Engineer: The target is the toxin RelE, with this sequence: MKVREVIAYKNYFEDFLMAQPRKVQDKIFKIIEAIETLERVPSNYLKSMEGTNGLYEARIQLASNIWRVFCFFDNGKLVILLNGFQKKTQKTPKNELEKALRLMNQYYQEKSNENGN

The starting nanobody is: QVQLVESGGGMVQPGGSLRLSCAASGFTFSLYYMSWVRRAPGKGPEWVSTIALSGIYTYYADSVKGRFTISRDNAKNTLYLQMNSLKPEDTALYYCARARYPSTDPGDFDYWGQGTQVTVSS

Co-folded model of the target and the binder:
Amino acid sequence: MKVREVIAYKNYFEDFLMAQPRKVQDKIFKIIEAIETLERVPSNYLKSMEGTNGLYEARIQLASNIWRVFCFFDNGKLVILLNGFQKKTQKTPKNELEKALRLMNQYYQEKSNENGN
Amino acid sequence: QVQLVESGGGMVQPGGSLRLSCAASGFTFSLYYMSWVRRAPGKGPEWVSTIALSGIYTYYADSVKGRFTISRDNAKNTLYLQMNSLKPEDTALYYCARARYPSTDPGDFDYWGQGTQVTVSS
């Protein structure tokens, strides 16, 4: 039974997903399923990004390889997936973090402009 | 309780058009690949078309390219198939199916609708 709804903001998550091999896609969706179903999601699956005012990273590992998908909570139990990347060093790439922050801001700007186009 | 309910089938003459719909419920529609699969009389299931999560990427069997258009409305949880220039060989029971991954193998689809009949005859 789901305790959260997970959706994607535009095509950013899909574009990342489609670039990954099938076994990696499988693991990404297992992590998403954990976020949907677990009352408390372990920090090795989902962790907040300090200093970002609400950004989280979904954490995917397959053998020695690591991927991250940025996301955030929109009012309660709704999780919005953003961009993802393969982590090739121990540091999060600055450009990917900055992109995620911009996308989160865009999401809220569009939501506040519901009467727009 | 996943449900997929197809509609819009019917009888049409060659060269005609039909629009199929598939209403989805019980799952996060926008995070699944959605496909149309058809079963002609005396034949096994044949993959027709697949649409990816956001609706931007679409894939077609060679037999329907240029004539059929798959689309989805994630706000309405609905999958569509616009079928133009219909031929007698398009006669089949058309199913809506979902998968976690893009696939043309009907064995990879984990839920199917009941199907809607399309009959093309003069």

Analyst: All the structures here, and the effect of every sequence change, are computed predictions rather than measurements.

Engineer: Numbering straight along each chain, the first mutant carries L31I and R100K. What happens to the nanobody?

Analyst: Its Leu31, in CDR1, rests against the target's Val6, and its Arg100, in CDR3, against the target's Phe29. The mutant is expected to be a weaker binder, so the starting design remains our reference. It has no reliable placement from which to read contacts. Both swaps preserve general chemistry, which suggests that side-chain shape matters at one site or both.

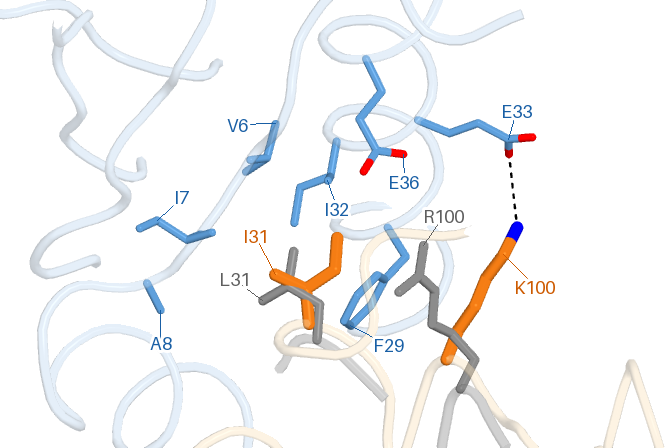
L31I and R100K near target Val6 and Phe29, with old side chains in gray, new ones in orange and target residues in blue. Here and below, any dashes link polar atoms that lie close in one sampled model; the text counts only contacts that most of the models share.

Engineer: What about I56V with P102S?

Analyst: Ile56, in CDR2, lies against the target's Asn11, while the binder's Pro102 makes no lasting contact. This pair is expected to give a stronger binder, and it becomes the reference. Val56 still meets Asn11, and Ser102 has no steady partner, so the contacts don't explain the gain or say which substitution provides it.

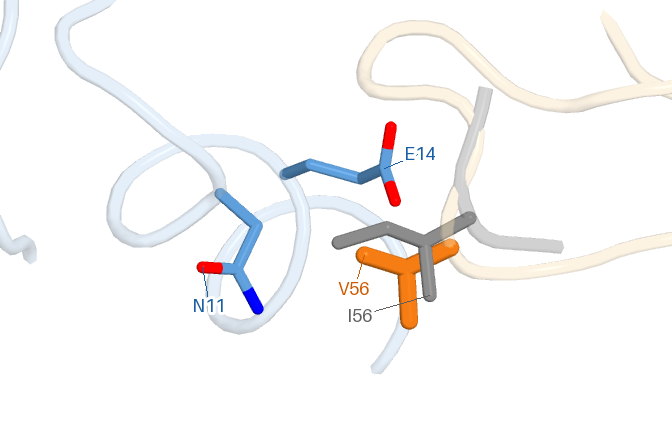
I56V beside target Asn11 and Glu14.

Engineer: On that background, how do Y33V and L53R fare?

Analyst: The binder's Tyr33 grazes target Met18, and its Leu53 sits against target Glu14, with a backbone hydrogen bond between them. A much weaker binder is expected, with no dependable pose. Arginine might seem a match for glutamate, but hydrophobic target residues lie nearby and may suit it poorly. Losing the ring at 33 could also contribute.

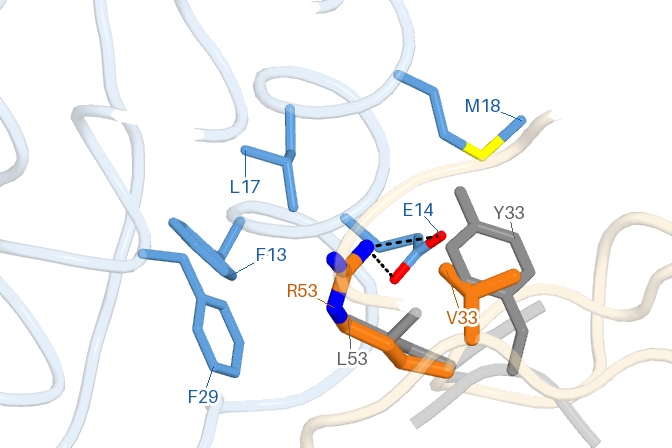
L53R and Y33V with target Phe13, Glu14, Leu17 and Met18.

Engineer: And Y57F together with Y101F?

Analyst: Tyr57 leans on the target's Glu14 and Met18 and hydrogen-bonds to its Asp15. Tyr101 lies along the target's Arg22, Gln25 and Asp26, hydrogen-bonding to that aspartate. The mutant is expected to be a far weaker binder, and its position is uncertain. Phenylalanine keeps each ring but lacks the hydroxyl, so at least one of those bonds probably matters.

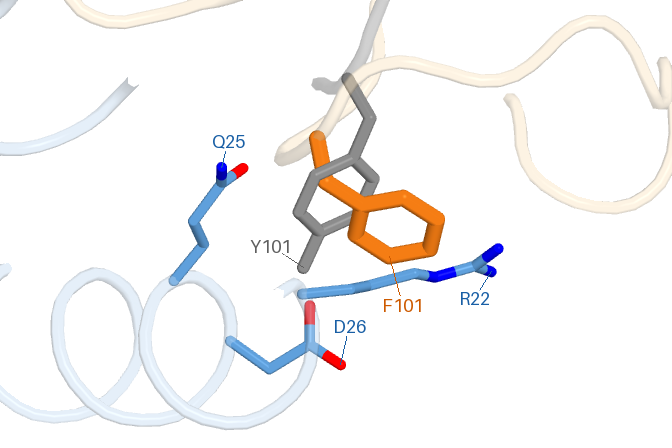
Y101F next to target Arg22, Gln25 and Asp26.

Engineer: What do Y33P and Y59V do?

Analyst: Both of these binder tyrosines only brush the target's Met18. The expectation is a much weaker binder, without a trustworthy pose. Such light contacts hardly explain that. Proline removes a backbone hydrogen-bond donor and restricts the chain, so the cost may lie in the nanobody's own shape.

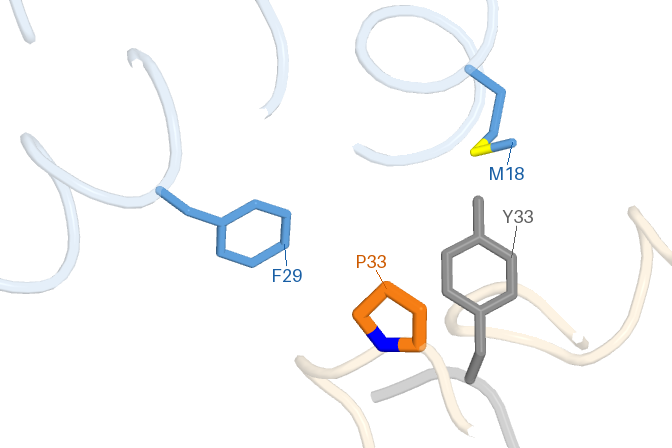
Y33P with target Met18 and Phe29.

Engineer: Suppose the substitutions are L31W and R100H.

Analyst: They replace the leucine on target Val6 and the arginine on target Phe29. This is expected to be a much weaker binder than the reference, and no clear arrangement emerges. Tryptophan may be too bulky for its site, or histidine too short to lie across Phe29 as arginine can.

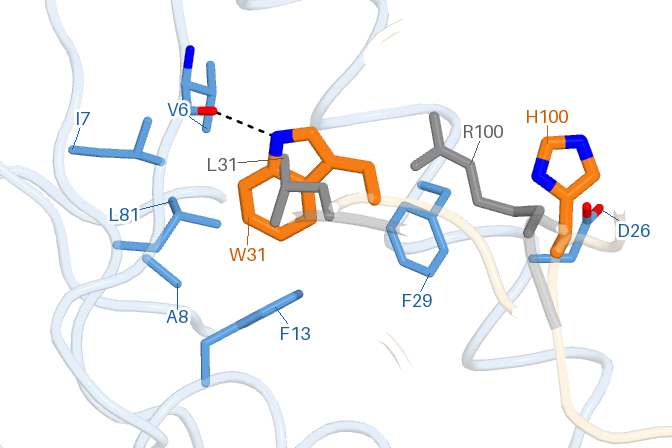
L31W and R100H among target Val6, Phe13, Phe29 and Leu81.

Engineer: How about A52F, R100Y and Y101G?

Analyst: The binder's Ala52 just reaches target Glu14, while Arg100 and Tyr101 cover the target helix from Arg22 to Phe29. A far weaker binder is expected, with contacts too uncertain to describe. Glycine removes both the ring and the hydroxyl that bonds to Asp26, a plausible cause, though either new aromatic could also crowd the interface.

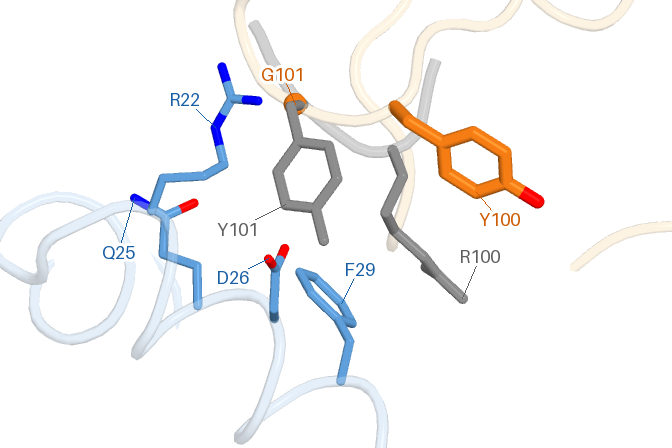
R100Y and Y101G laid onto the reference pose, by target Arg22, Gln25, Asp26 and Phe29.

Engineer: What comes of T28I, Y57R and R100D?

Analyst: Thr28 hydrogen-bonds to the target's Lys2 and Tyr57 to its Asp15, while Arg100 rests on its Phe29. The combination is expected to be a much weaker binder and cannot be placed reliably. Isoleucine has no hydroxyl for Lys2, and aspartate at 100 would bring negative charge near target Asp26. Either could hurt, as could losing the ring at 57.

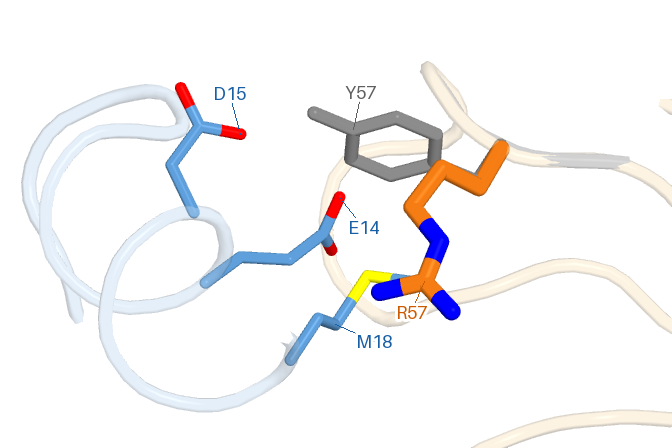
Y57R overlaid on the reference pose, with target Glu14, Asp15 and Met18.

Engineer: And S54R with R100V and Y101Q?

Analyst: Ser54 touches target Asn11 and holds target Glu14 through backbone and side-chain hydrogen bonds. Arg100 and Tyr101 meet the helix bearing target Asp26 and Phe29. Here a far weaker binder is expected, with no settled pose. Arginine probably cannot reproduce serine's close fit, and the CDR3 changes remove broad surfaces for packing.

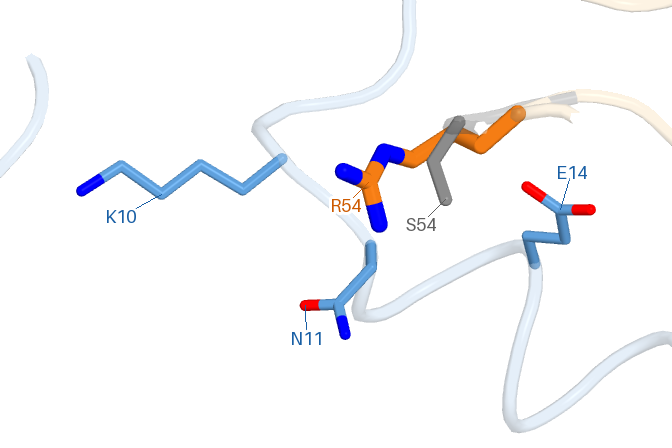
S54R near target Lys10, Asn11 and Glu14.

Engineer: What is predicted for Y57H and R100Y?

Analyst: Tyr57 spans the target's Glu14, Asp15 and Met18, and Arg100 meets its Phe29. This mutant is expected to be a much weaker binder, and its contacts are unresolved. Histidine can donate a hydrogen bond but may fall short of Asp15, while tyrosine at 100 gives up arginine's flexibility and charge.

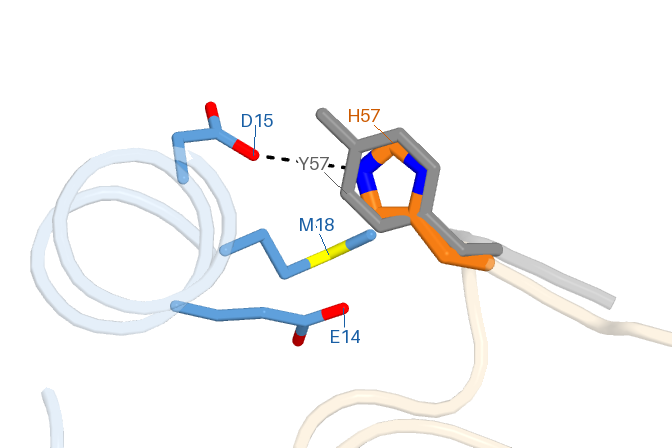
Y57H facing target Glu14, Asp15 and Met18.

Engineer: How do A52Y, G55D and Y101L compare with the reference?

Analyst: The binder's Ala52 and Gly55 skim target Glu14, and Tyr101 bonds to target Asp26 while lying along its helix. The result is expected to be a weaker binder. Tyr52 now reaches target Met18, but Asp55 and Leu101 have no steady partners. The binder's Tyr33 gains packing against target Leu17 and Phe29 and a hydrogen bond to target Gln25, while its Ser54 and Val56 leave target Asn11. The nanobody seems to shift, and the new contacts apparently don't repay the lost ones.

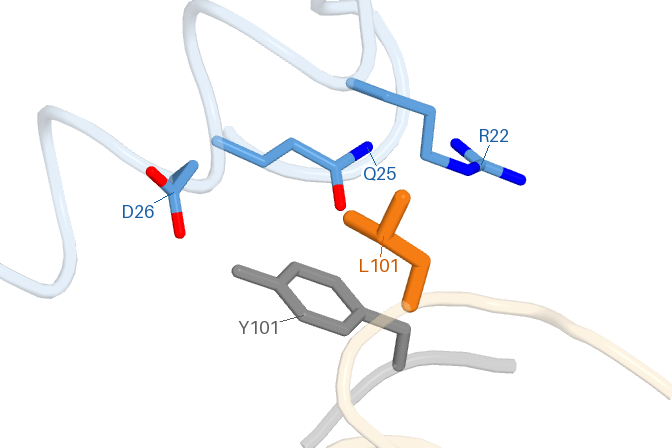
Y101L alongside target Arg22, Gln25 and Asp26.

Engineer: What about Y59L plus R100M?

Analyst: Tyr59 has a glancing contact with target Met18, and Arg100 lies on target Phe29. A much weaker binder is expected, with no convincing placement. Methionine usually packs well against aromatic rings, so arginine's charged, flat tip may matter, unless the cost comes from position 59.

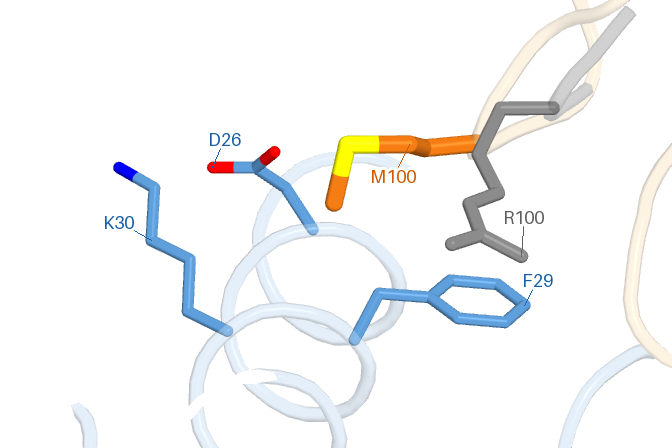
R100M with target Asp26, Phe29 and Lys30.

Engineer: And T28E with S30A, both in CDR1?

Analyst: Thr28 bonds to the target's Lys2, and Ser30 lightly touches its Ile7. This is expected to be a far weaker binder. With the pose uncertain, nothing supports a salt bridge from the new glutamate to Lys2. The target's nearby Glu5 and Glu36 might repel it, and the missing serine hydroxyl could matter too.

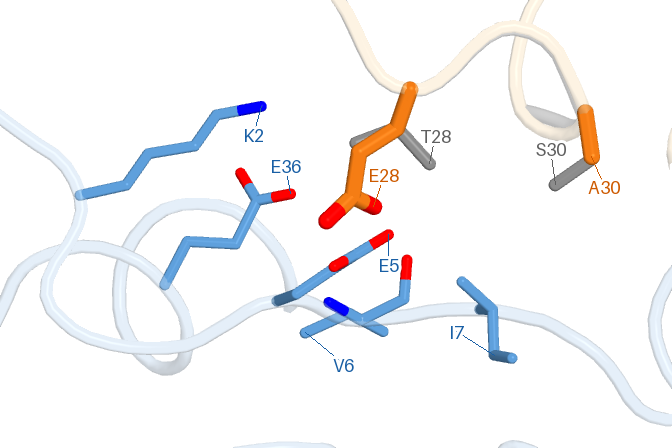
T28E and S30A superimposed on the reference pose, near target Lys2, Glu5, Ile7 and Glu36.

Engineer: What happens with L31F, A52S and D105S?

Analyst: Leu31 rests on target Val6, Ala52 grazes target Glu14, and the binder's Asp105 has no lasting contact. The mutant is expected to be a much stronger binder, and all three substitutions join the reference. Phe31 nestles among the target's Val6, Ile7, Phe13, Phe29, Ile32 and Leu81. Ser52 gains a hydrogen bond to Glu14, while the binder's Leu53 stops packing there but keeps its backbone bond. Ser105 finds no steady partner.

The phenyl ring probably fills a hydrophobic pocket between strands and helices better than leucine does, and serine adds a hydroxyl with little bulk. Because the changes come together, none can take sole credit.

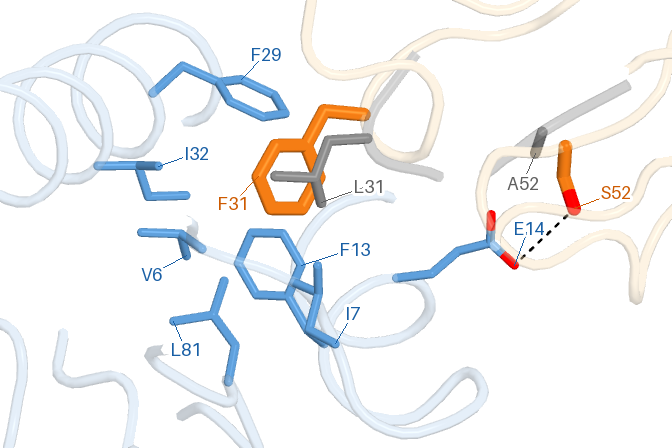
L31F and A52S with target Val6, Ile7, Phe13, Glu14, Phe29, Ile32 and Leu81.

Engineer: From that reference, what do T28V, Y59L and Y101D give?

Analyst: Thr28 bonds to target Lys2, Tyr59 brushes target Met18, and Tyr101 lies on the target's Arg22 and Gln25 while bonding to its Asp26. A far weaker binder is expected, with no reliable pose. Valine resembles threonine in shape but lacks its hydroxyl, and aspartate at 101 would probably be repelled by Asp26.

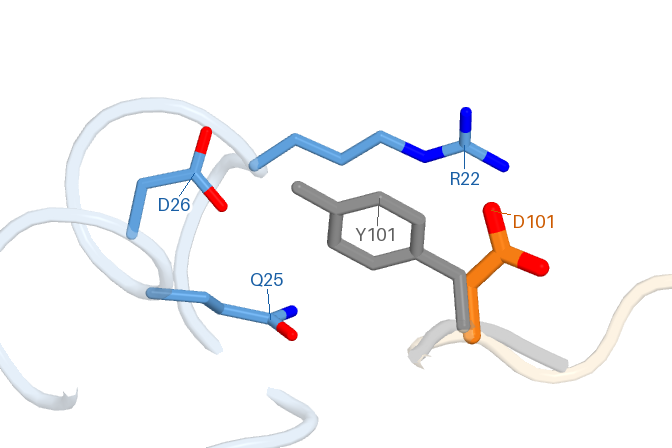
Y101D placed on the reference pose, beside target Arg22, Gln25 and Asp26.

Engineer: How about L53A, V56D and S102D?

Analyst: Leu53 has its backbone bond to target Glu14, Val56 sits against target Asn11, and Ser102 just reaches target Arg22. The mutant is expected to be a much weaker binder, and its placement is unclear. Alanine could in principle keep a backbone bond, so the trouble may be lost hydrophobic bulk or extra negative charge near the target's acidic residues.

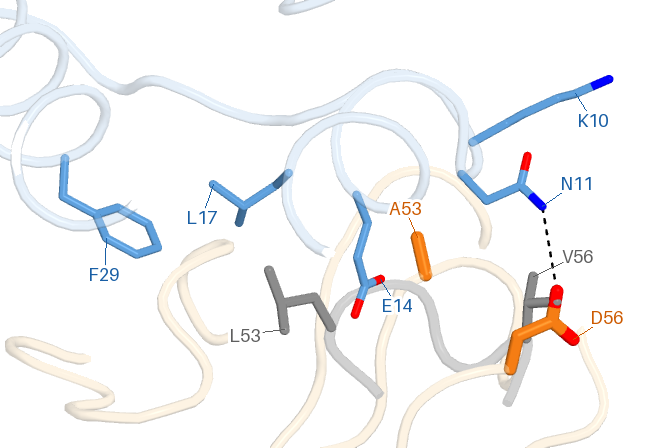
V56D and L53A near target Lys10, Asn11, Glu14 and Leu17.

Engineer: What follows from F31L with Y101G?

Analyst: Phe31 occupies the hydrophobic pocket, and Tyr101 engages the target's Arg22, Gln25 and Asp26. A much weaker binder is expected. Leu31 keeps only target Val6, and Gly101 merely skims target Gln25, Asp26 and Phe29. The binder's Tyr33 settles against target Met18 and its Leu53 against target Phe13 and Glu14, while its Ser54 and Val56 lose target Asn11. Removing the rings probably costs more than this rearrangement recovers, though their shares can't be separated.

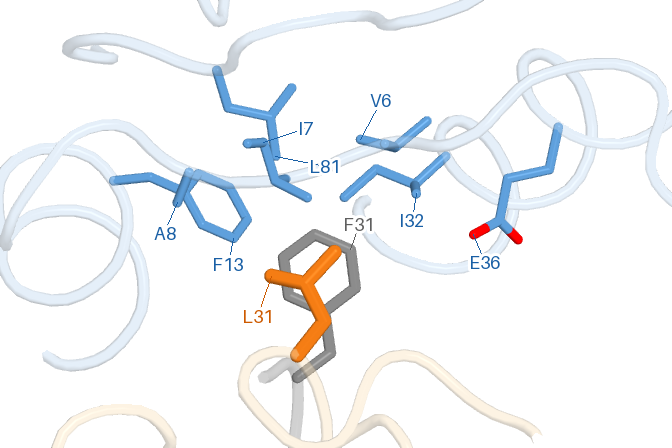
F31L among target Val6, Ile7, Phe13, Ile32 and Leu81.

Engineer: And L53D with Y57F?

Analyst: Leu53 shares a backbone bond with target Glu14, and Tyr57 rests on the target's Glu14 and Met18 and bonds to its Asp15. This pair is expected to make a far weaker binder, with no dependable contacts to inspect. It puts a carboxylate near Glu14 and removes the hydroxyl for Asp15, both plausible costs on an acidic surface.

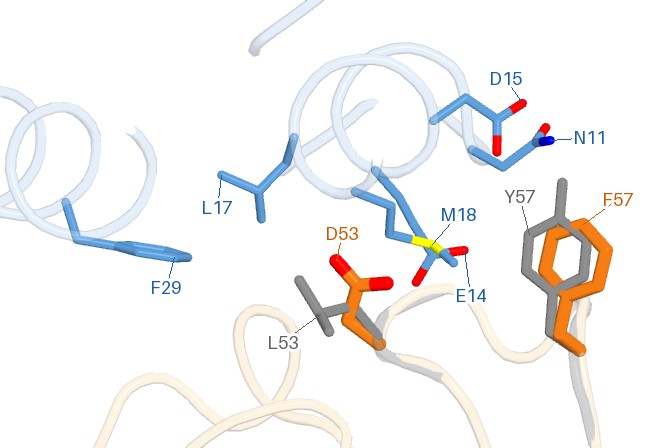
Y57F and L53D laid over the reference pose, with target Glu14, Asp15, Leu17 and Met18.

Engineer: What about T28W and R100M?

Analyst: Thr28 hydrogen-bonds to target Lys2, and Arg100 leans on target Phe29. The expectation is a much weaker binder, without a clear pose. Tryptophan may be too large for threonine's polar site, and methionine may be a poor stand-in for arginine.

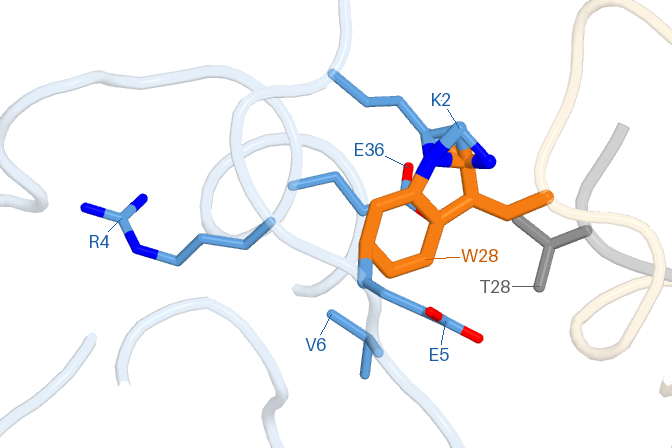
T28W near target Lys2, Arg4, Glu5 and Glu36.

Engineer: Which design comes out best overall?

Analyst: The one carrying L31F, A52S, I56V, P102S and D105S. It is expected to be a much stronger binder than the starting nanobody, although confidence in its predicted interface is only moderate. Its sequence is: QVQLVESGGGMVQPGGSLRLSCAASGFTFSFYYMSWVRRAPGKGPEWVSTISLSGVYTYYADSVKGRFTISRDNAKNTLYLQMNSLKPEDTALYYCARARYSSTSPGDFDYWGQGTQVTVSS

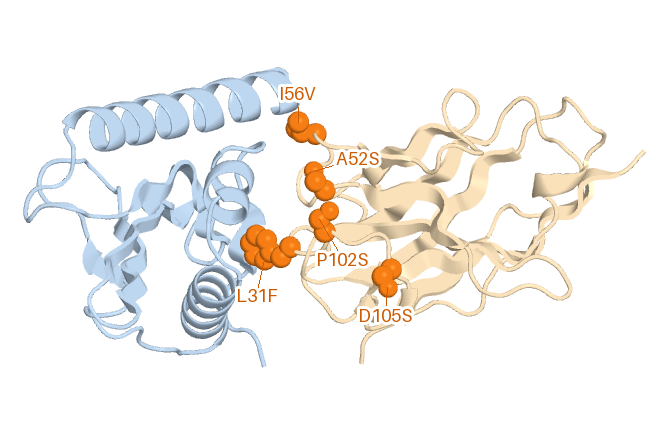
The whole final complex, with the target pale blue, the binder pale orange and side chains that differ from the start as orange spheres.

Engineer: So what does RelE want from a binder?

Analyst: The predictions favor phenylalanine at binder position 31, in the pocket around target Val6, Phe13 and Phe29. They favor small hydroxyl side chains at 52 and 54 to bond with target Glu14, supported by leucine at 53, and valine at 56 against target Asn11. Tyrosines at 57 and 101 combine packing with hydrogen bonds to target Asp15 and Asp26. Threonine at 28 meets target Lys2, and arginine at 100 lies on target Phe29.

Every mutant combines substitutions, so preferences at single positions are inferences. With that limit, the predictions argue against removing those hydroxyls, replacing Arg100, putting tryptophan at 31 or bulky residues at 52 and 54, and adding negative charge near the target's acidic patches. They also favor keeping the binder's Tyr33 and Tyr59, however lightly these touch the target.